Engineer: The target is an HTH crp-type domain-containing protein: MERNEEALSPLDGISVNINKRHAFVHERVLEYIVRETNQAGGVIFNKKEMASWLGCCPRSLDRAVHRLREQGLVESQPQFMPNGAQGGNRYRATEVGKKHAETWRRLAGTV

The starting minibinder is: SQQEIREIRAELRVLRREMRMAVILRRKAVRAFRRDPGNEDIRLEIIYLAEEYRILLRMYRKALRELRAAIRAAQ

Structure prediction before any mutation:
């Protein structure tokens, strides 16, 4: 038997569907960030890898993140390495973002 | 650059897919609302999907302008 050595996707446990429909890119990104906010206080992710898991290019991921920030659903803070260089952004869902994601889940089964 | 052009074209493909999805899903939600009038959750879903389409269309038009600029810059 060939063993499945597939690496865990950062999207494991994030549905490709919301309310029994295919989720838009920004909806999947928000759901992921909400989960990581609740479980770990936020998340840092590699843009190329995350875009690959989402099935889109980095531009589409950037668009989704920008949109979520403009809507006040997520926020970002730069992270710095011990040598002072910027290592990336940490993302957190706001309380509004958490409620937005809950609204999508509440609508499950109605359409 | 040719890489930039390829990336914008990939973004346009995603935007077109999501725009089609928003139209199809809104029509499905409208049909469901006709069968269950007064269902506030379905009404809110219809409104959400209409707004989603408008946002996607705006982003699509912006990406088209960026594509044209990238093609001109490569000439």
């Amino acid at each position: 038997m060939e063993r499945n050595e597939e690496a865990l996707s950062p999207l494991d446990g994030i549905s490709v569907n919301i309310n029994k429909r295919h989720a838009f890119v920004h909806e999947r990104v928000l759901e992921y960030i909400v989960r990581e906010t609740n479980q770990a206080g936020g998340v840092i992710f590699n843009k190329k890898e995350m875009a690959s898991w989402l099935g889109c290019c980095p531009r589409s991921l950037d668009r989704a993140v920008h949109r979520l920030r403009e809507q006040g659903l997520v926020e970002s803070q730069p992270q710095f390495m011990p040598n002072g260089a910027q290592g990336g952004n940490r993302y957190r869902a706001t309380e509004v973002g958490k409620k937005h994601a809950e609204t999508w889940r509440r609508l499950a089964g109605t359409v | 650059s040719q890489q930039e052009i390829r990336e914008i074209r990939a973004e346009l493909r995603v935007l077109r897919r999501e725009m089609r999805m928003a139209v199809i899903l809104r029509r499905k939600a409208v049909r469901a609302f006709r069968r269950d009038p007064g269902n506030e959750d379905i009404r809110l879903e219809i409104i959400y999907l209409a707004e989603e389409y408008r946002i996607l269309l705006r982003m699509y038009r912006k990406a088209l302008r960026e594509l044209r600029a990238a093609i001109r810059a490569a000439q």

All structures and binding outcomes here are computed predictions, not measurements.

Binder Y48 hydrogen-bonds to target E27 and rests against E27 and W104. Estimate whether Y48L improves, impairs, or maintains binding.

Analyst: Likely maintains, so the parent sequence stays. Leucine gives up those contacts and only grazes target L107, suggesting that the tyrosine's interactions are dispensable.

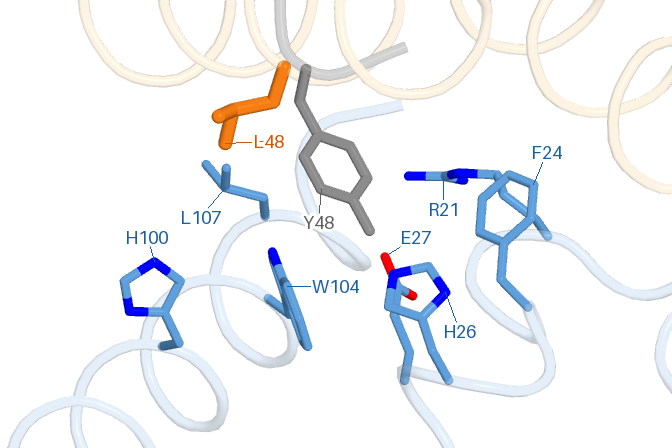
Y48L near target E27, W104 and L107, with the old side chain gray, the new one orange and target residues blue. The close-ups each come from a single predicted structure, whose polar contacts are dashed; a bond that most other predictions lack is treated as absent in the text.

Engineer: Binder E11 forms salt bridges with target R59 and R63, and binder I55 leans on target R67. Would swapping in E11Q/I55D be an upgrade?

Analyst: No, a large predicted downgrade, with no reliable placement on the target. Glutamine removes a charge that complements two arginines, and aspartate replaces a hydrophobic side chain. Either could be responsible.

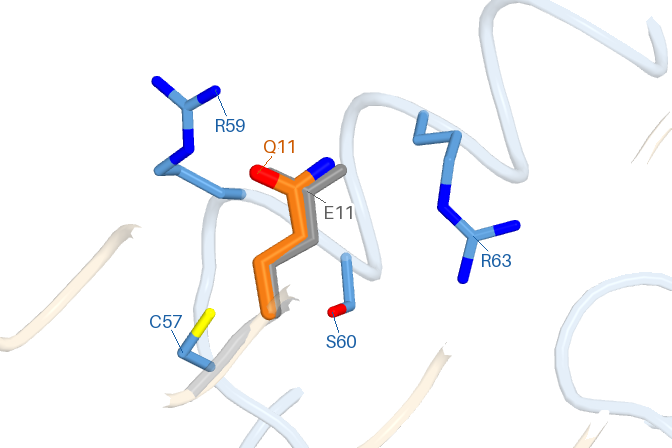
E11Q, overlaid on the parent's pose, beside target R59 and R63.

Engineer: Binder L15, in helix 1, just brushes target R63. Would L15P make the binder better?

Analyst: Probably not; it looks far worse, and no dependable complex emerges. Proline lacks the backbone hydrogen needed for helical bonding, so it probably distorts the helix carrying binder E11 and E18.

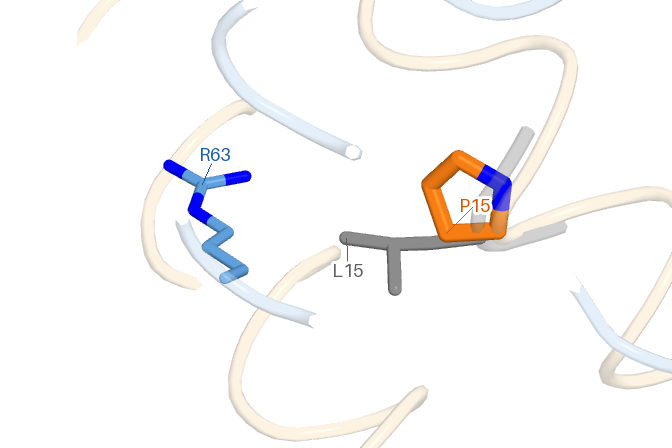
L15P beside target R63.

Engineer: Binder E18 lies against target F24 and hydrogen-bonds to the backbone of target V25. Changing it along with the arginine-pairing E11 gives E11K/E18D. Can that variant out-bind the parent sequence?

Analyst: No, it is predicted to fall far short, and its position is uncertain. Lysine may repel the target arginines, while the shorter aspartate may miss the backbone. Their effects can't be separated here.

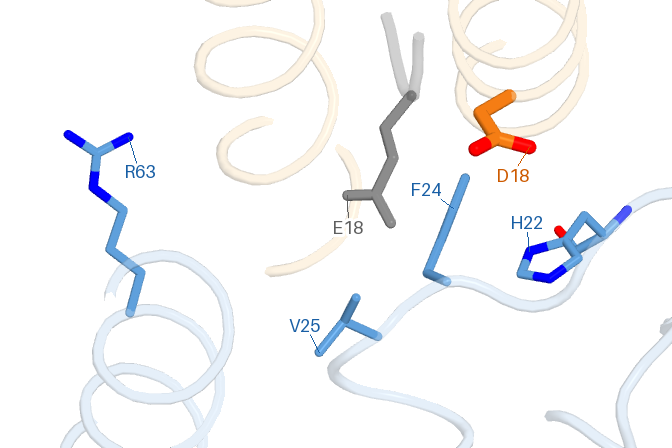
E18D near target F24 and V25.

Engineer: Further along helix 1 from E18 and its backbone bond, binder L25 contacts target R21. True or false: E18W/L25H strengthens binding.

Analyst: False; predicted binding gets weaker, with no trustworthy docking arrangement. Tryptophan is bulky and cannot accept a hydrogen bond as glutamate does, and histidine makes position 25 more polar. Both may matter.

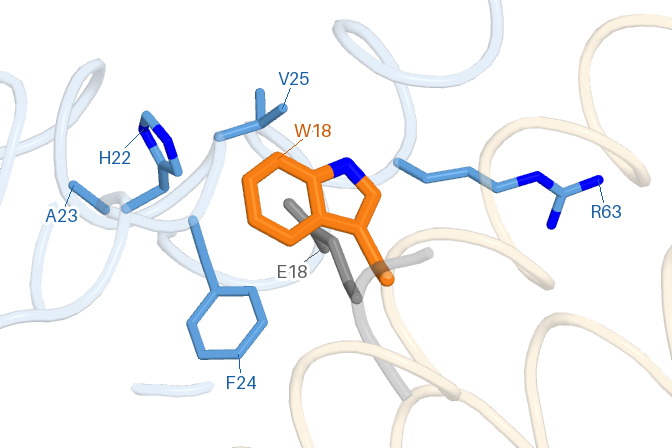
E18W near target H22, F24 and V25.

Engineer: In helix 2, binder E45 makes a salt bridge with target R21. Estimate whether E45Y improves, impairs, or maintains binding.

Analyst: Likely improves, by a lot, and this becomes the parent sequence. Tyrosine settles against target L107, A108 and V111. Binder D41 also gains packing against target R106, and binder L44 against target L107. Covering that hydrophobic patch with a ring seems worth much more than the salt bridge.

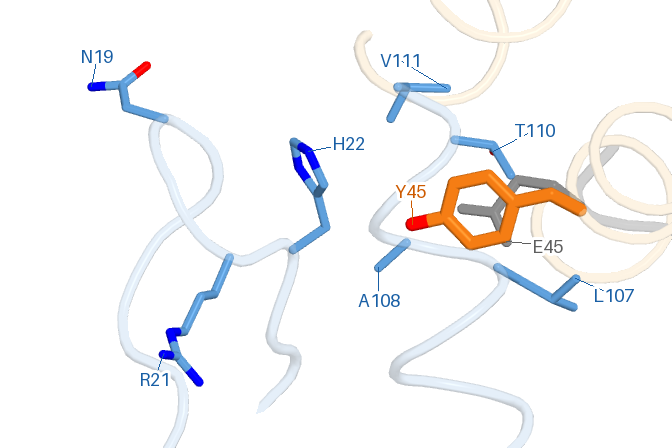
E45Y with target R21, L107, A108 and V111.

Engineer: In helix 1, binder E7 skims target C57 and R59, while binder A32 hardly reaches target T110. Suppose someone swaps in E7D/A32K. Is that an upgrade?

Analyst: Yes, a predicted upgrade, and both mutations carry forward. Aspartate sits against target R59. Lysine hydrogen-bonds to the backbone of target T110 and lies along V111. Its extra reach plausibly helps, though neither mutation is tested alone.

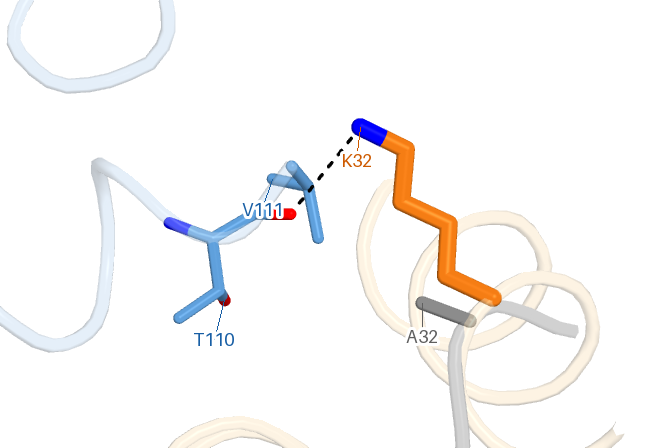
A32K beside target T110 and V111.

Engineer: Binder D7 and I8 both rest against target R59. Would D7F/I8K make the binder better?

Analyst: Probably not; it looks much worse. Phenylalanine only brushes target C57, and lysine puts a positive charge near target R59. Removing an acid while adding a base probably makes this region a poor match for the arginine.

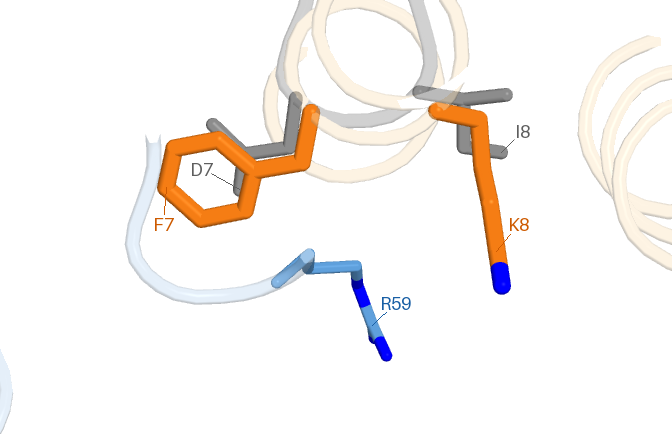
D7F/I8K around target R59.

Engineer: Binder L25 and E52 both touch target F24 now, and E52 also hydrogen-bonds to target H26 and pairs with target R67. Can L25V/E52D out-bind the parent sequence?

Analyst: No, it falls far short in the prediction. Valine contacts target R21 and F24, but aspartate keeps only the salt bridge. The binder shifts, gaining contacts elsewhere while its I8, A10 and V14 leave target R59, C57 and C56. These substitutions preserve chemical character, so side-chain length probably matters at one or both positions.

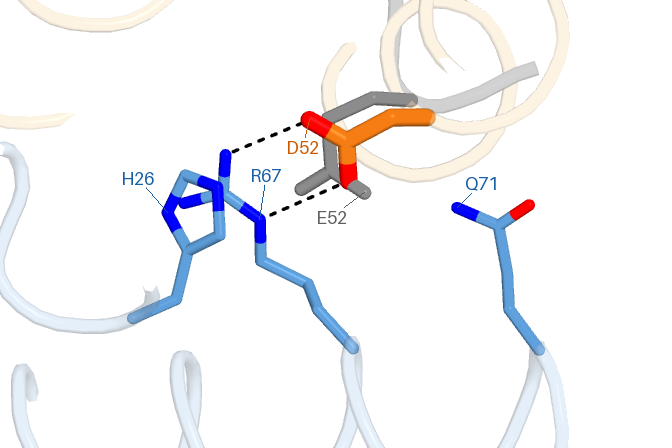
E52D near target H26 and R67, with the parent overlaid on the variant's pose.

Engineer: Binder E11 still pairs with target R59 and R63. True or false: E11M strengthens binding.

Analyst: False; binding is expected to weaken. Methionine touches both arginines but forms no salt bridges, and binder E66 loses its own bridge to target R59. This single mutation suggests that packing cannot replace the negative charge.

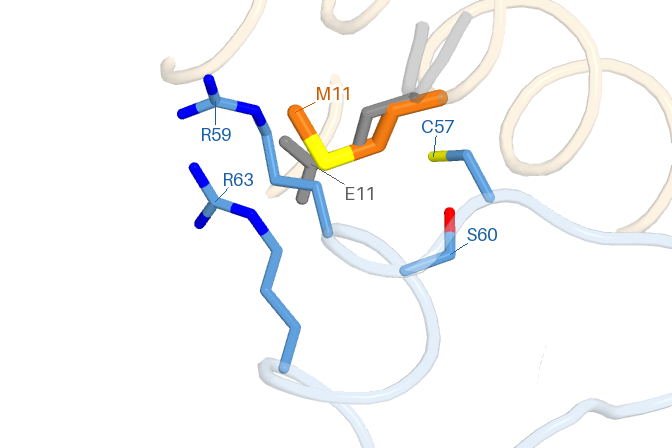
E11M beside target R59 and R63.

Engineer: Binder A29 lightly touches target V111, and binder I55 lies against target R67. Estimate what A29L/I55Q does to binding.

Analyst: Likely impairs it, severely. Leucine makes fuller contact with target V111, while glutamine scarcely meets target R67. The binder shifts, and its I8 and A10 lose target R59 and C57. Added bulk at 29 may nudge it out of place, though the glutamine could contribute.

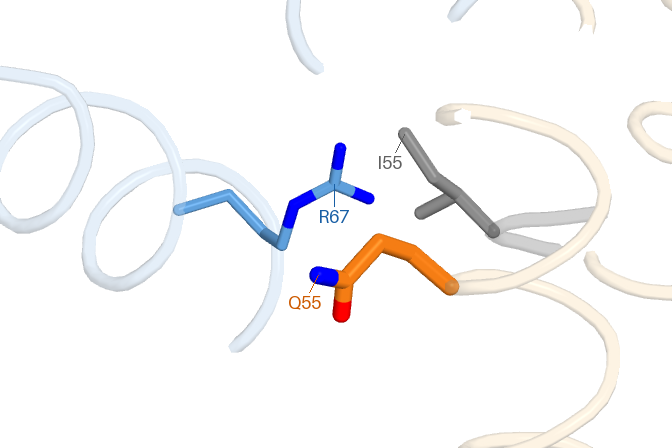
I55Q beside target R67.

Engineer: Binder D41 sits against target R106 and L107, with a salt bridge to the arginine. Suppose it changes along with A29, which grazes target V111. Would A29M/D41Q be an upgrade?

Analyst: No, a steep predicted downgrade. Methionine meets target V111, and glutamine contacts target T110 with no salt bridge. Binder K32 loses target V111, and binder I42 loses target T110. Crowding at 29, lost charge at 41, or both could explain it.

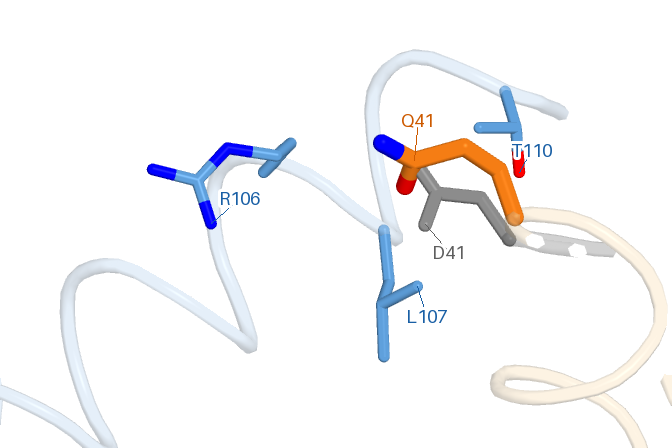
D41Q near target R106, L107 and T110.

Engineer: Binder E18 and L25 both contact target F24, with E18 also bonding to the target backbone. Would E18A/L25S make the binder better?

Analyst: Probably not; it looks far worse, with no convincing bound arrangement. These small side chains would presumably leave target F24 less covered, and alanine cannot replace the glutamate's hydrogen bond.

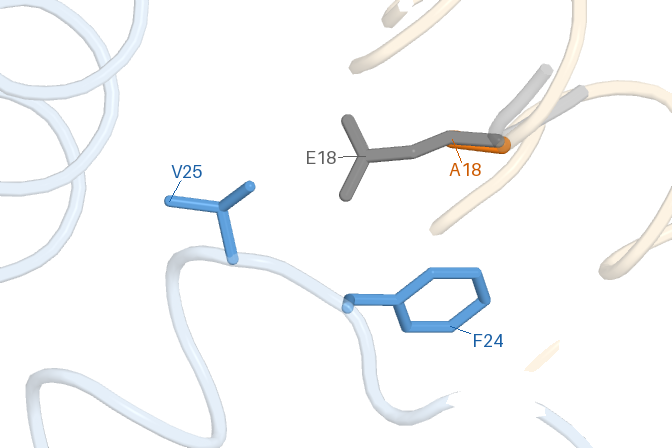
E18A beside target F24 and V25.

Engineer: Binder Y45 covers target L107, A108 and V111, while binder M59 lies across target R63 and R67. Can Y45F/M59G out-bind the parent sequence?

Analyst: No, the prediction is about a tie, so neither mutation is kept. Phenylalanine covers the same patch plus target W104, and glycine makes no lasting contact. Unless the effects cancel, the ring at 45 matters more than its hydroxyl, and the methionine adds little.

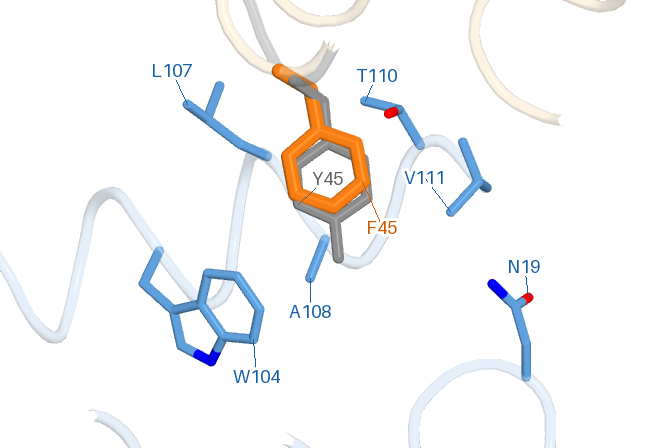
Y45F with target W104, L107, A108 and V111.

Engineer: Binder D41 pairs with target R106, and its neighbor I42 rests on target T110. True or false: D41Q/I42D strengthens binding.

Analyst: False; computed binding gets much weaker. Glutamine offers target R106 only a hydrogen bond, and aspartate just skims target L107. Binder K32 loses its backbone bond to target T110 and its contact with V111. The lost salt bridge and a charge moved beside the hydrophobic patch are both plausible causes.

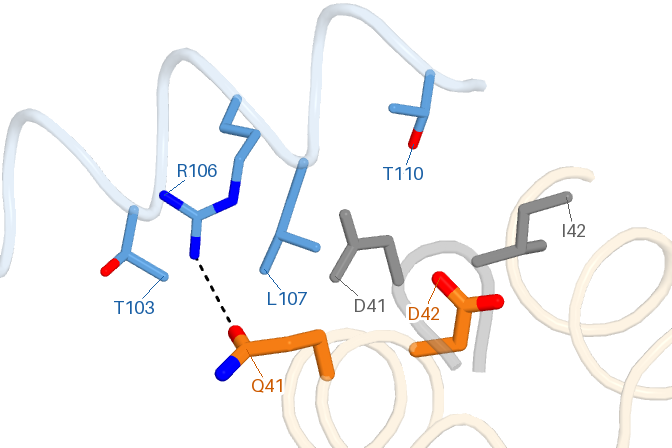
D41Q/I42D near target R106, L107 and T110.

Engineer: Binder M21 contacts target A23 and F24, and binder Y48 still engages target E27 and W104. Estimate whether M21Y/Y48K improves, impairs, or maintains binding.

Analyst: Likely maintains, leaving the parent sequence unchanged. The new tyrosine keeps only target A23, and lysine brushes target W104 and L107. Binder E52 loses its hydrogen bond to target H26, while binder Y45 gains target W104, perhaps compensating. Position 48 again looks tolerant.

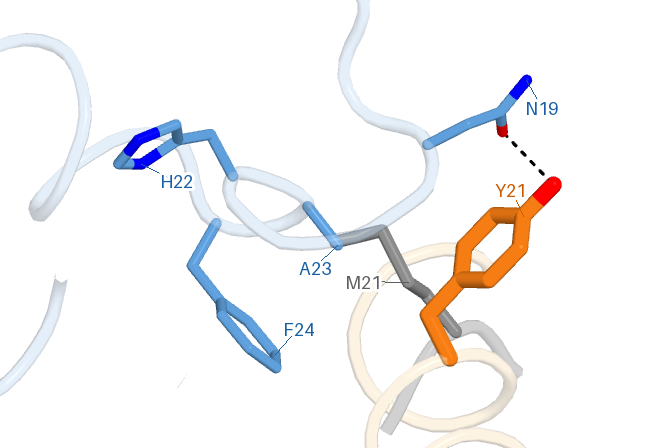
M21Y near target A23 and F24.

Engineer: Binder E11 bridges to target R59 and R63, and binder M59 touches target R63 and R67. Suppose someone swaps in E11D/M59E. Would that be an upgrade?

Analyst: Yes, a predicted upgrade, and both mutations are kept. Aspartate retains both salt bridges and adds contact with target C57. Glutamate lies against target R63 without a salt bridge, and binder I55 loses target R67. A closer fit at 11 or more negative charge near the arginines may help, but neither is isolated.

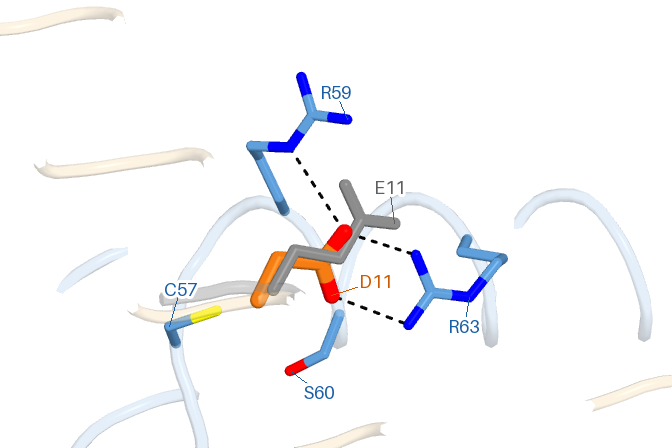
E11D with target C57, R59 and R63.

Engineer: Which design is best overall?

Analyst: The one carrying E7D/E11D/A32K/E45Y/M59E, which has a confidently modelled interface and is predicted to bind far better than the start: SQQEIRDIRADLRVLRREMRMAVILRRKAVRKFRRDPGNEDIRLYIIYLAEEYRILLREYRKALRELRAAIRAAQ

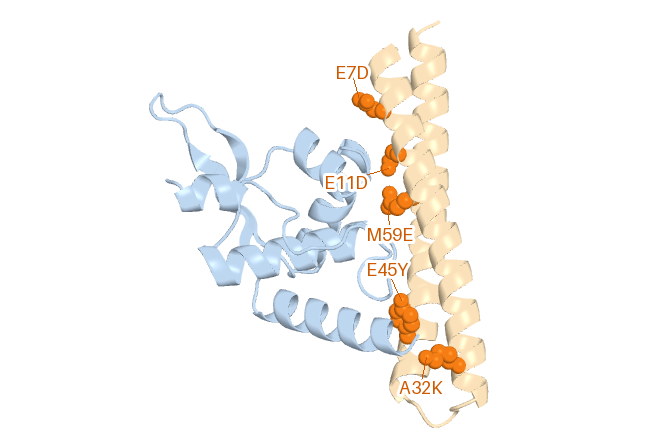
The final complex, with the target pale blue, the binder pale orange and side chains that differ from the start as orange spheres.

Engineer: What does this target want from a binder?

Analyst: The predictions favor an aromatic ring at binder position 45, covering target L107, A108 and V111, and an acid at binder position 11, facing target R59 and R63. Single mutations support both.

Paired mutations suggest, less firmly, keeping binder E18, L25 and E52 around target F24, binder D41 opposite target R106, and binder K32 and I42 beside target T110. Binder positions 21, 48 and 59 appear more forgiving, and the best design has acids at 7 and 59.

The predictions disfavor proline within helix 1 and, with that same uncertainty about pairs, positive charge near target R59, shorter side chains at binder positions 18, 25 and 52, and extra bulk at 29.